# Substitutions in a minibinder against an anti-sigma factor antagonist

The target is an anti-sigma factor antagonist from Micromonosporaceae.

Target sequence: MTAANRITVTVERGSEVVRLHGDVDHVNADQVEREVLTATRAAASVVVDLSAVTFLDSAGLRCLDRLVAAFTKRQAQVRVVAPEDGVVRFTLDLIGFLPETLASTLDEALRGLGH

Starting binder sequence: MSEDEEEKELAKRIESVLAKYGIEVKVDIYREDGNYVFKLKYEGEEYELTVPEKEVDFWEFVYQAVDFIRDILRLYR

Computed backbone of the complex, before any changes:
């Protein structure tokens, strides 16, 4: 990708927060998955923040599912942030994406992780 | 638990989620003759999406069903 950051990583209250930007789709989903897993390799708890995501197709949904599965396999705690009034959240709700994992805000996600 | 459990659970979830948004629908999801079939009843009309299983996996079918719902209910236009 050109100069725009697709992934931003910060540390908040002991959790790594990975914020995704723009589209996650068949063009970039595999690379997004690799970059997120690499950036969080040492994390005991991770928040995947979708608040800046504008579009998900089926490959993007599969990417999120694979990320959560990978963090679970690493025995890392994971939450996914999708604001309730967002287009992404509507899609995740309809497909029943891991409801225990979903949070509406970063603060909610961090509280779910024990912070 | 039959192998149809995912489709039935998805249908019930869609109905429940849309009810939270004040939208009443009836949903049927099943496999028939090598196809995924999605049926939606909304305001007295029935809509059907049929997708061959050899063209898509279950996740791609689910995405197409979600897009189909948005079109019928005009939720993103």
């Amino acid at each position: 990708m050109t100069a725009a950051n697709r992934i931003t990583v910060t540390v908040e209250r002991g959790s790594e927060v990975v914020r995704l930007h723009g589209d996650v789709d068949h063009v970039n989903a595999d690379q997004v998955e690799r970059e997120v897993l690499t950036a969080t390799r040492a994390a005991a708890s991770v928040v995947v923040d979708l608040s800046a995501v504008t579009f998900l197709d089926s490959a993007g949904l599969r990417c999120l599912d694979r990320l959560v599965a990978a963090f679970t396999k690493r025995q890392a705690q994971v939450r996914v942030v999708a604001p309730e009034d967002g287009v992404v959240r509507f899609t995740l709700d309809l497909i029943g994406f891991l409801p225990e994992t979903l949070a509406s805000t970063l603060d909610e996600a961090l509280r779910g992780l024990g912070h | 638990m039959s192998e149809d459990e995912e489709e039935k659970e998805l249908a019930k979830r869609i109905e429940s989620v849309l009810a939270k948004y004040g939208i009443e629908v009836k949903v049927d999801i099943y496999r028939e003759d090598g196809n995924y079939v999605f049926k939606l009843k909304y305001e007295g009309e029935e809509y059907e999406l049929t997708v061959p299983e050899k063209e898509v996996d279950f996740w791609e079918f689910v995405y197409q069903a979600v897009d189909f719902i948005r079109d019928i209910l005009r939720l993103y236009r």

Every structure and binding outcome here comes from computation rather than measurement.

1. Predicted affinity with L18Q, Y63F, V66M and R70K declines from the starting design, which remains the incumbent. Originally, binder Leu18, on helix 1, lies against target Phe90 and Leu94. On helix 2, Tyr63 covers target Asp57, Ser58 and Leu61, Val66 meets target Thr91 and Leu94, and Arg70 hydrogen-bonds to that threonine. The variant cannot be placed reliably, so its contacts offer no explanation, though a polar glutamine may suit the hydrophobic patch poorly.

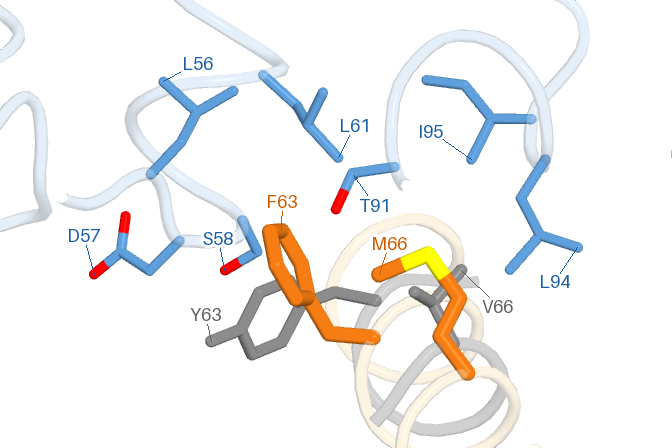
Y63F and V66M near target Leu61, Thr91 and Leu94, with old side chains gray, new ones orange and target residues blue. Throughout, dashed lines are the polar contacts of just the one model drawn; the description keeps to bonds found in a majority of the models.

2. Following L10K and E60D, the modelled complex is more stable. Binder Leu10, on helix 1, only grazes target Leu94, whereas lysine hydrogen-bonds to the backbone of target Ile95. On helix 2, the shorter Asp60 keeps the hydrogen bond to target Ser58 and adds a salt bridge with target Arg62. Binder Tyr63 also gains a bond to the target's Leu56 backbone. Either substitution could be responsible, and both carry forward.

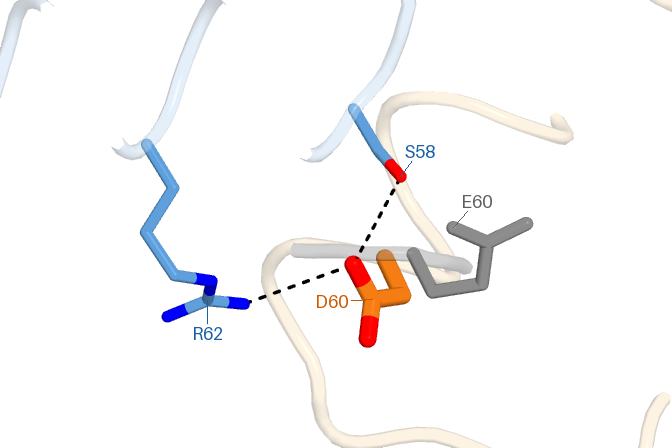
E60D beside target Ser58 and Arg62.

3. Versus the incumbent, the R13L and V62M variant is predicted to bind about equally well. On helix 1, binder Arg13 rests on target Gly96, while leucine merely skims target residues 93 to 96. On helix 2, Met62 makes as little contact with target Ile95 as valine does. Neither side chain finds substantial new packing, and neither is kept.

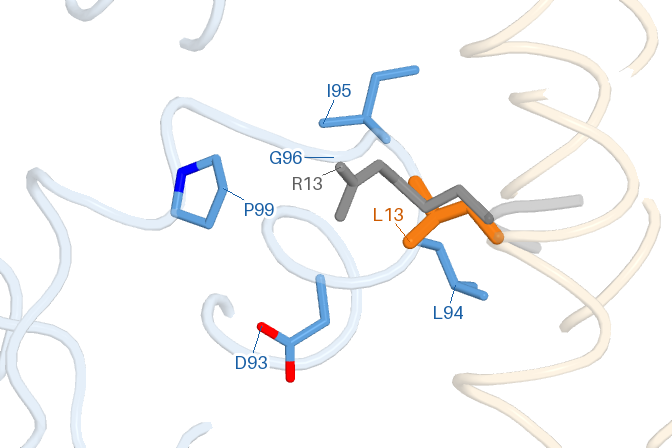
R13L beside target Asp93, Leu94, Ile95 and Gly96.

4. Computed affinity with R13N, Y63F and Y76F shows no real departure from the incumbent. The amide of binder Asn13 hydrogen-bonds to the target backbone at Asp93 and Leu94, but Phe63, lacking a hydroxyl, gives up the bond to target Leu56. In the binder's terminal loop, Phe76 keeps target Val87 and Phe90 and adds Asp85 and Gly86. Gains and losses may cancel, and the incumbent stays.

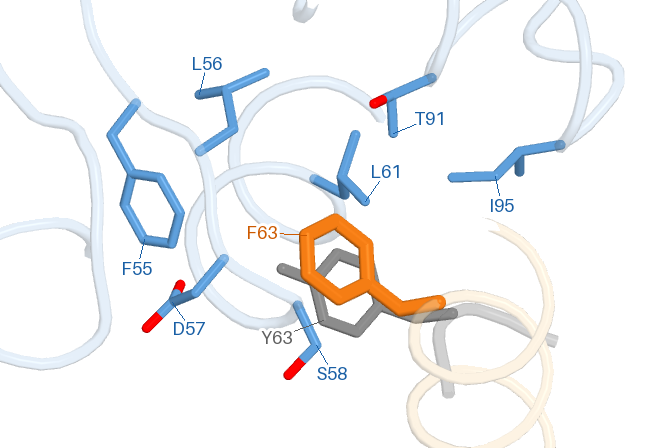
Y63F among target Leu56, Asp57, Leu61 and Thr91.

5. Following R13N, V66Y and Y76F, the complex is predicted to be far more stable. Where binder Val66 reaches only target Thr91 and Leu94, tyrosine also contacts Asp57, Leu61 and Ile95, and hydrogen-bonds to Thr91 and the Leu56 backbone. Binder Asn13 again bonds to the target backbone, and Phe76 reaches target Phe55. The pose shifts: binder Tyr63 trades its bond to target Leu56 for one to Asp65, and binder Asp57 loses a salt bridge with target Arg62. Since R13N and Y76F also appear in the neutral variant 4, Tyr66 is the likeliest contributor, though it is not isolated. All three carry forward.

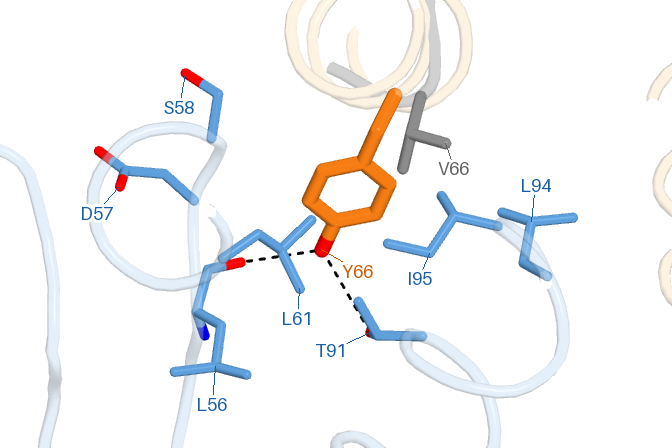
V66Y among target Leu56, Leu61, Thr91 and Ile95, with the old binder superposed on the new pose.

6. Versus the incumbent, the Y63F, R70F and R77Q variant is expected to bind far more weakly. Binder Phe63 retains only target Ser58 and Leu61, and position 70 moves from target Phe55 to Phe90. At the binder's terminus, neutral Gln77 loses arginine's salt bridge with target Asp23 and its contact with Phe55. Binder Tyr66 also loses its backbone bond, so the damage appears widely spread. None is kept.

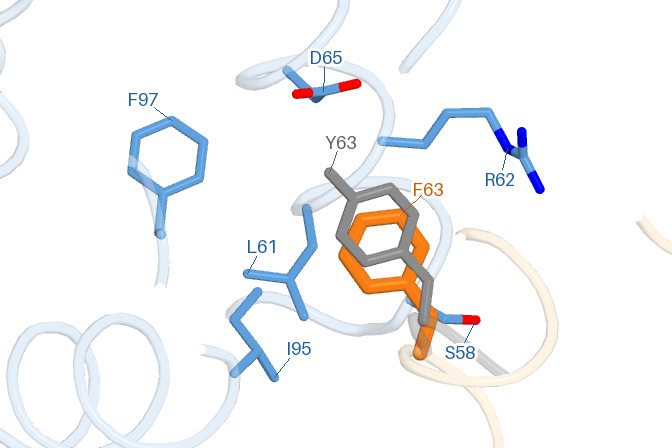
Y63F near target Ser58, Leu61, Arg62 and Asp65.

7. Predicted affinity with K10Y, V62A, Q64V and L75S falls far below the incumbent's. Binder Tyr10 touches target Ile95 without lysine's backbone bond, and the small Ala62 hardly reaches that isoleucine. Val64, on helix 2, loses a marginal contact with target Ser58, while Ser75, in the loop, abandons target Phe90. Thinner hydrophobic packing and lost hydrogen bonding plausibly add up, and the set is dropped.

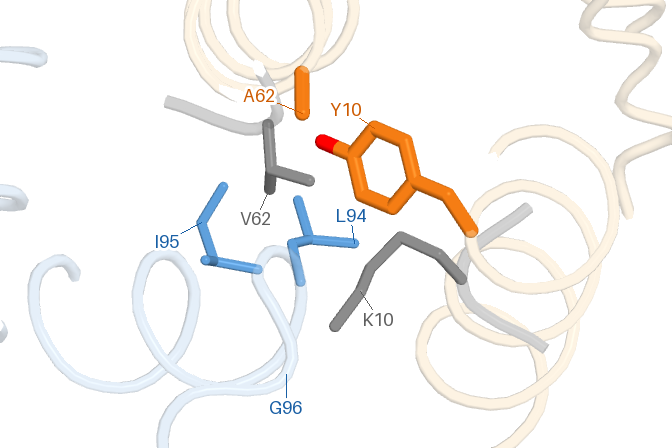
K10Y and V62A near target Leu94, Ile95 and Gly96.

8. Following Y66K and F76L, the modelled complex is far less stable. Binder Lys66 lies against target Thr91 and Leu94, as valine originally does, but makes neither of tyrosine's hydrogen bonds. Leu76 has no lasting hold on target Phe55, Val87 or Phe90, and the pose shifts. Broad aromatic faces seem to matter at one or both positions, and both rings stay.

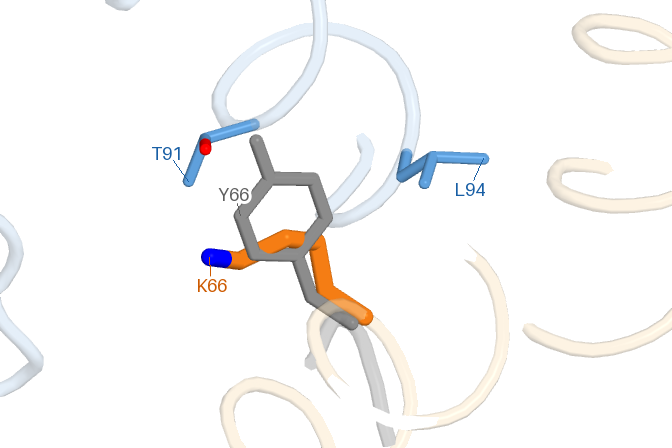
Y66K beside target Thr91 and Leu94, with the old binder superposed on the new pose.

9. Versus the incumbent, the D67P and F76W variant is predicted to be much the weaker binder. Binder Asp67 hydrogen-bonds to both the side chain and backbone of target Ser58. Proline cannot do that and may distort helix 2, while tryptophan may be too bulky at binder position 76. No dependable pose emerges to support either idea, and the incumbent stands.

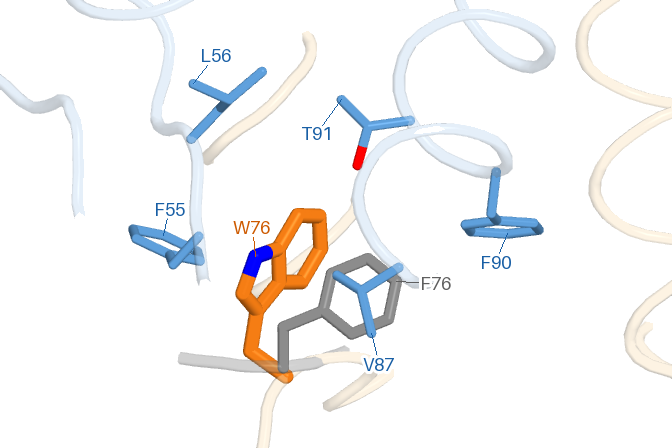
F76W near target Phe55, Val87 and Phe90, with the variant superposed on the earlier pose.

10. Computed affinity with Y63V and R70K declines steeply. Binder Val63 keeps target Ser58 and Leu61 but falls short of Arg62, Asp65 and Ile95. Lys70 preserves the charge yet loses target Phe55, suggesting that arginine's flat guanidinium group suits that ring. Binder Tyr66 and Asp67 also lose their bonds to the target backbone. Neither substitution is retained.

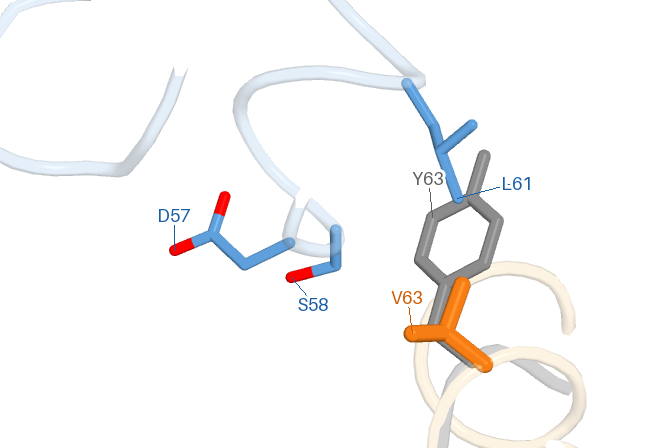
Y63V near target Asp57, Ser58 and Leu61, with the old binder superposed on the new pose.

11. Following W59Q, Y66A and R70I, the complex is predicted to be far less stable. On helix 2, binder Trp59 only brushes target Ile95 and Gly96, whereas glutamine hydrogen-bonds to target Arg62 and Asp65. However, Ala66 retains just target Leu94, Ile70 leaves target Phe55 for Phe90, and binder Asp67 loses both bonds to target Ser58. The new bonds apparently cannot offset these losses, so the incumbent stays.

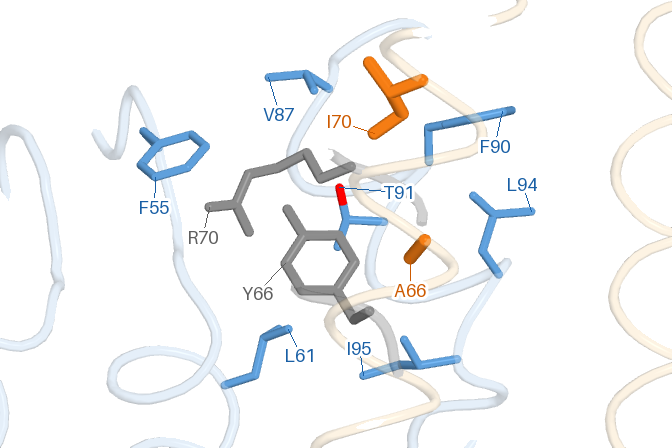
Y66A and R70I among target Phe55, Phe90, Thr91 and Leu94.

12. Versus the incumbent, the K10L, Y63F and D67E variant is expected to bind far more weakly. Binder Leu10 touches target Ile95 but has no side-chain donor for its backbone, and Phe63 holds only target Ser58 and Leu61. Glu67 loses target Ser58 despite keeping its charge, which suggests that those bonds depend on aspartate's shorter reach. All three are discarded.

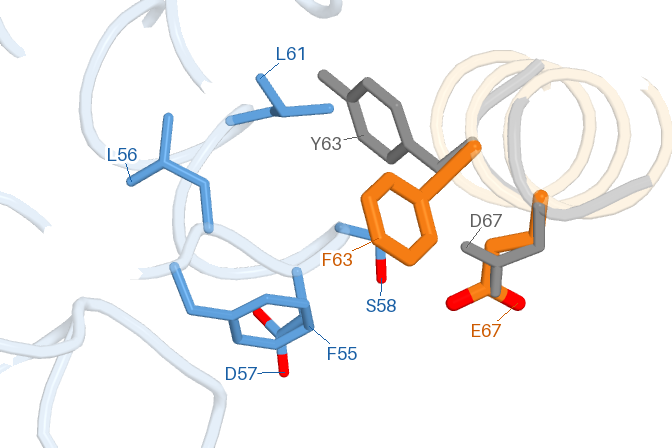
Y63F and D67E near target Asp57, Ser58 and Leu61, with the old binder superposed on the new pose.

13. Predicted affinity with W59R and R70N drops sharply from the incumbent's. Binder Arg59 gains a salt bridge with target Asp65, but the short Asn70 scarcely reaches target Phe55, and binder Tyr63 slips off target Ser58. Losing Arg70 looks the likelier cause, although the pair does not separate the effects. The incumbent is unchanged.

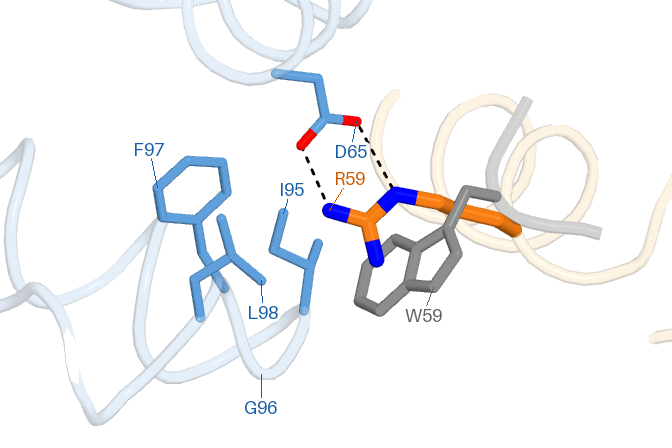
W59R near target Asp65, Ile95 and Gly96.

14. Following E24K, V56T, W59R and Y63F, the modelled complex is more stable. Binder Arg59 again pairs with target Asp65, this time with binder Arg70 intact. Phe63 loses the hydroxyl bond to that aspartate but stays against target Leu61, Arg62, Asp65 and Ile95, so the salt bridge may compensate. Binder loop positions 24 and 56 make no persistent target contact before or after, leaving any contribution unexplained. All four carry forward.

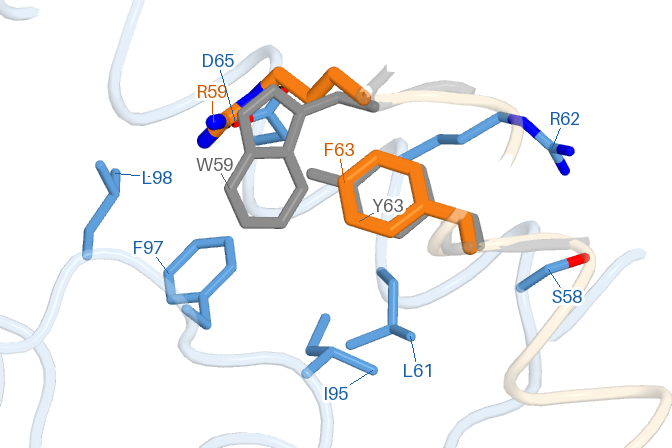
Y63F and W59R among target Leu61, Arg62, Asp65 and Ile95.

15. Versus the incumbent, the D60Q, F63T and R77K variant is predicted to be the weaker binder. Binder Gln60 still touches target Arg62 but has no charge for the salt bridge. Thr63 hydrogen-bonds to that arginine while losing target Asp65 and Ile95. Lys77, though positive, holds neither target Asp23 nor Phe55. The new bond seems a poor exchange for the lost ion pairs and ring, and nothing is kept.

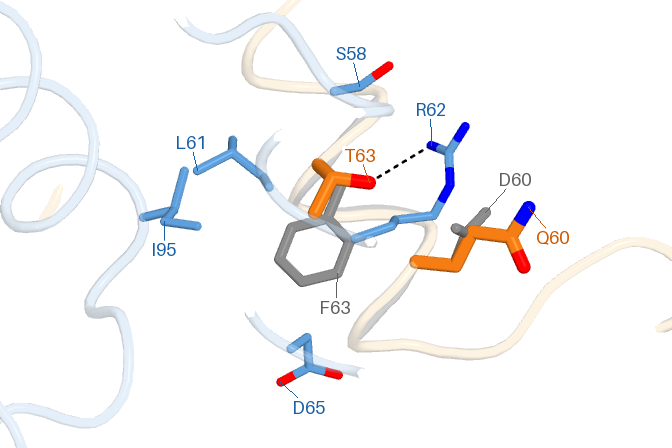
F63T and D60Q near target Ser58, Leu61 and Arg62.

16. Computed affinity with Y21E, R59Q, Y66A and R70V declines from the incumbent's. On helix 1, binder Glu21 meets target Phe90 as tyrosine does, but Gln59 forfeits the salt bridge with target Asp65. Much as in variant 11, Ala66 keeps only target Leu94, Val70 moves to target Phe90, and binder Asp67 releases target Ser58. Binder Tyr66 and Arg70 may therefore help seat their neighbour, and the incumbent stays.

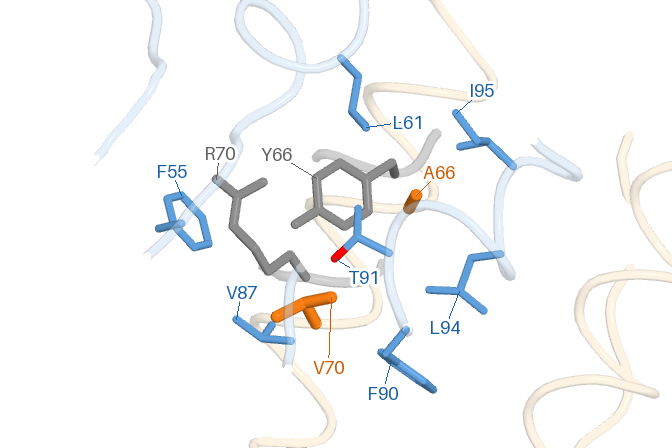
Y66A and R70V among target Phe55, Phe90, Thr91 and Leu94.

17. Following L18M, R59E, F63L and F76L, the complex is predicted to be far less stable. Binder Met18 preserves the contacts with target Phe90 and Leu94. Glu59 disengages, plausibly repelled by target Asp65, and Leu63 also loses that aspartate. Binder Leu76 again finds no steady partner, as in variant 8. The charge reversal and missing rings are the likely causes, and none is adopted.

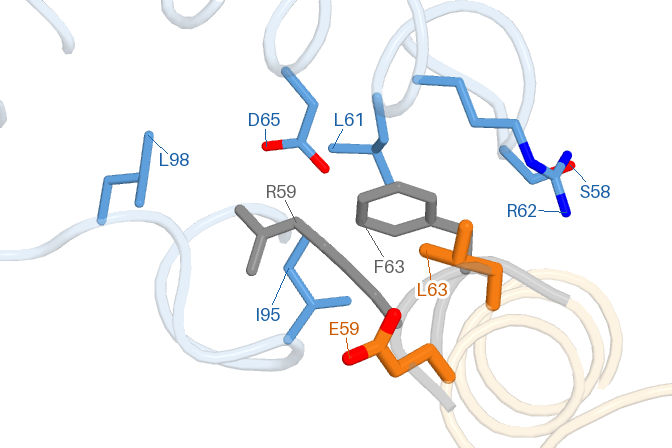
F63L and R59E near target Leu61, Arg62, Asp65 and Ile95.

18. Versus the incumbent, the K10Y and L18I variant is expected to be a far weaker binder. Binder Tyr10 loses the bond to the target's Ile95 backbone and only grazes Leu94. Ile18, branching closer to the main chain than leucine, keeps target Leu94 but misses Phe90. Binder Arg59 picks up a bond to the target's Ile95 backbone, while Tyr66 loses its bond to target Thr91. Either substitution could be responsible, and neither is kept.

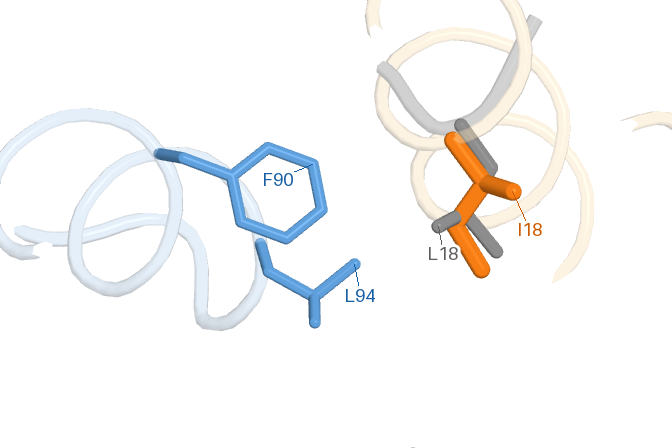
L18I beside target Phe90 and Leu94.

The best design overall is variant 14, predicted to bind far better than the start, with a confidently modelled interface. It carries L10K, R13N, E24K, V56T, W59R, E60D, Y63F, V66Y and Y76F.

Final binder sequence: MSEDEEEKEKAKNIESVLAKYGIKVKVDIYREDGNYVFKLKYEGEEYELTVPEKETDFRDFVFQAYDFIRDILRLFR

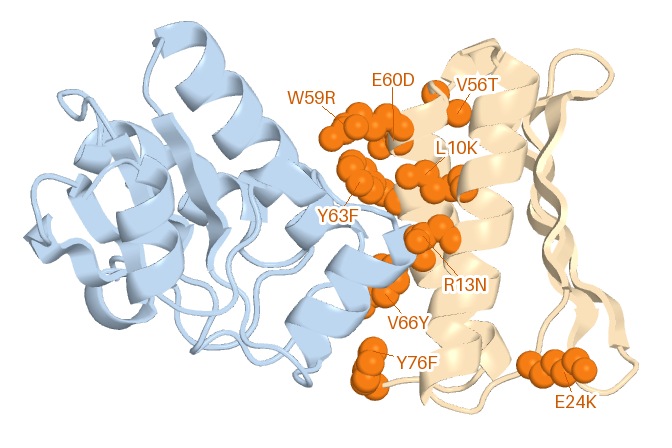
The whole final complex, with the target pale blue, the binder pale orange and side chains that differ from the start as orange spheres.

The predictions favor a binder that covers this target's hydrophobic surface while satisfying the polar groups around it. At the centre, binder Tyr66 does both, laying its ring against target Leu61, Leu94 and Ile95 and bonding to Thr91 and the Leu56 backbone. Aromatic rings are also favored at binder positions 63 and 76. Binder Ile14, Val17, Leu18, Tyr21, Val62 and Leu75 complete the cover over target Phe90, Leu94 and Ile95.

Around that core, the favored binder offers hydrogen-bond donors to the target backbone from Lys10 and Asn13, and a short Asp67 to target Ser58. Binder Arg59, Asp60 and Arg77 pair with target Asp65, Arg62 and Asp23, respectively, while binder Arg70 lies against target Phe55.

Because the substitutions come in groups, the cautions are inferences. In the binder, the predictions disfavor nonaromatic residues at 63, 66 and 76, leucine or tyrosine at 10, an acid at 59, proline or glutamate at 67, and replacing Arg70 or Arg77, even with lysine.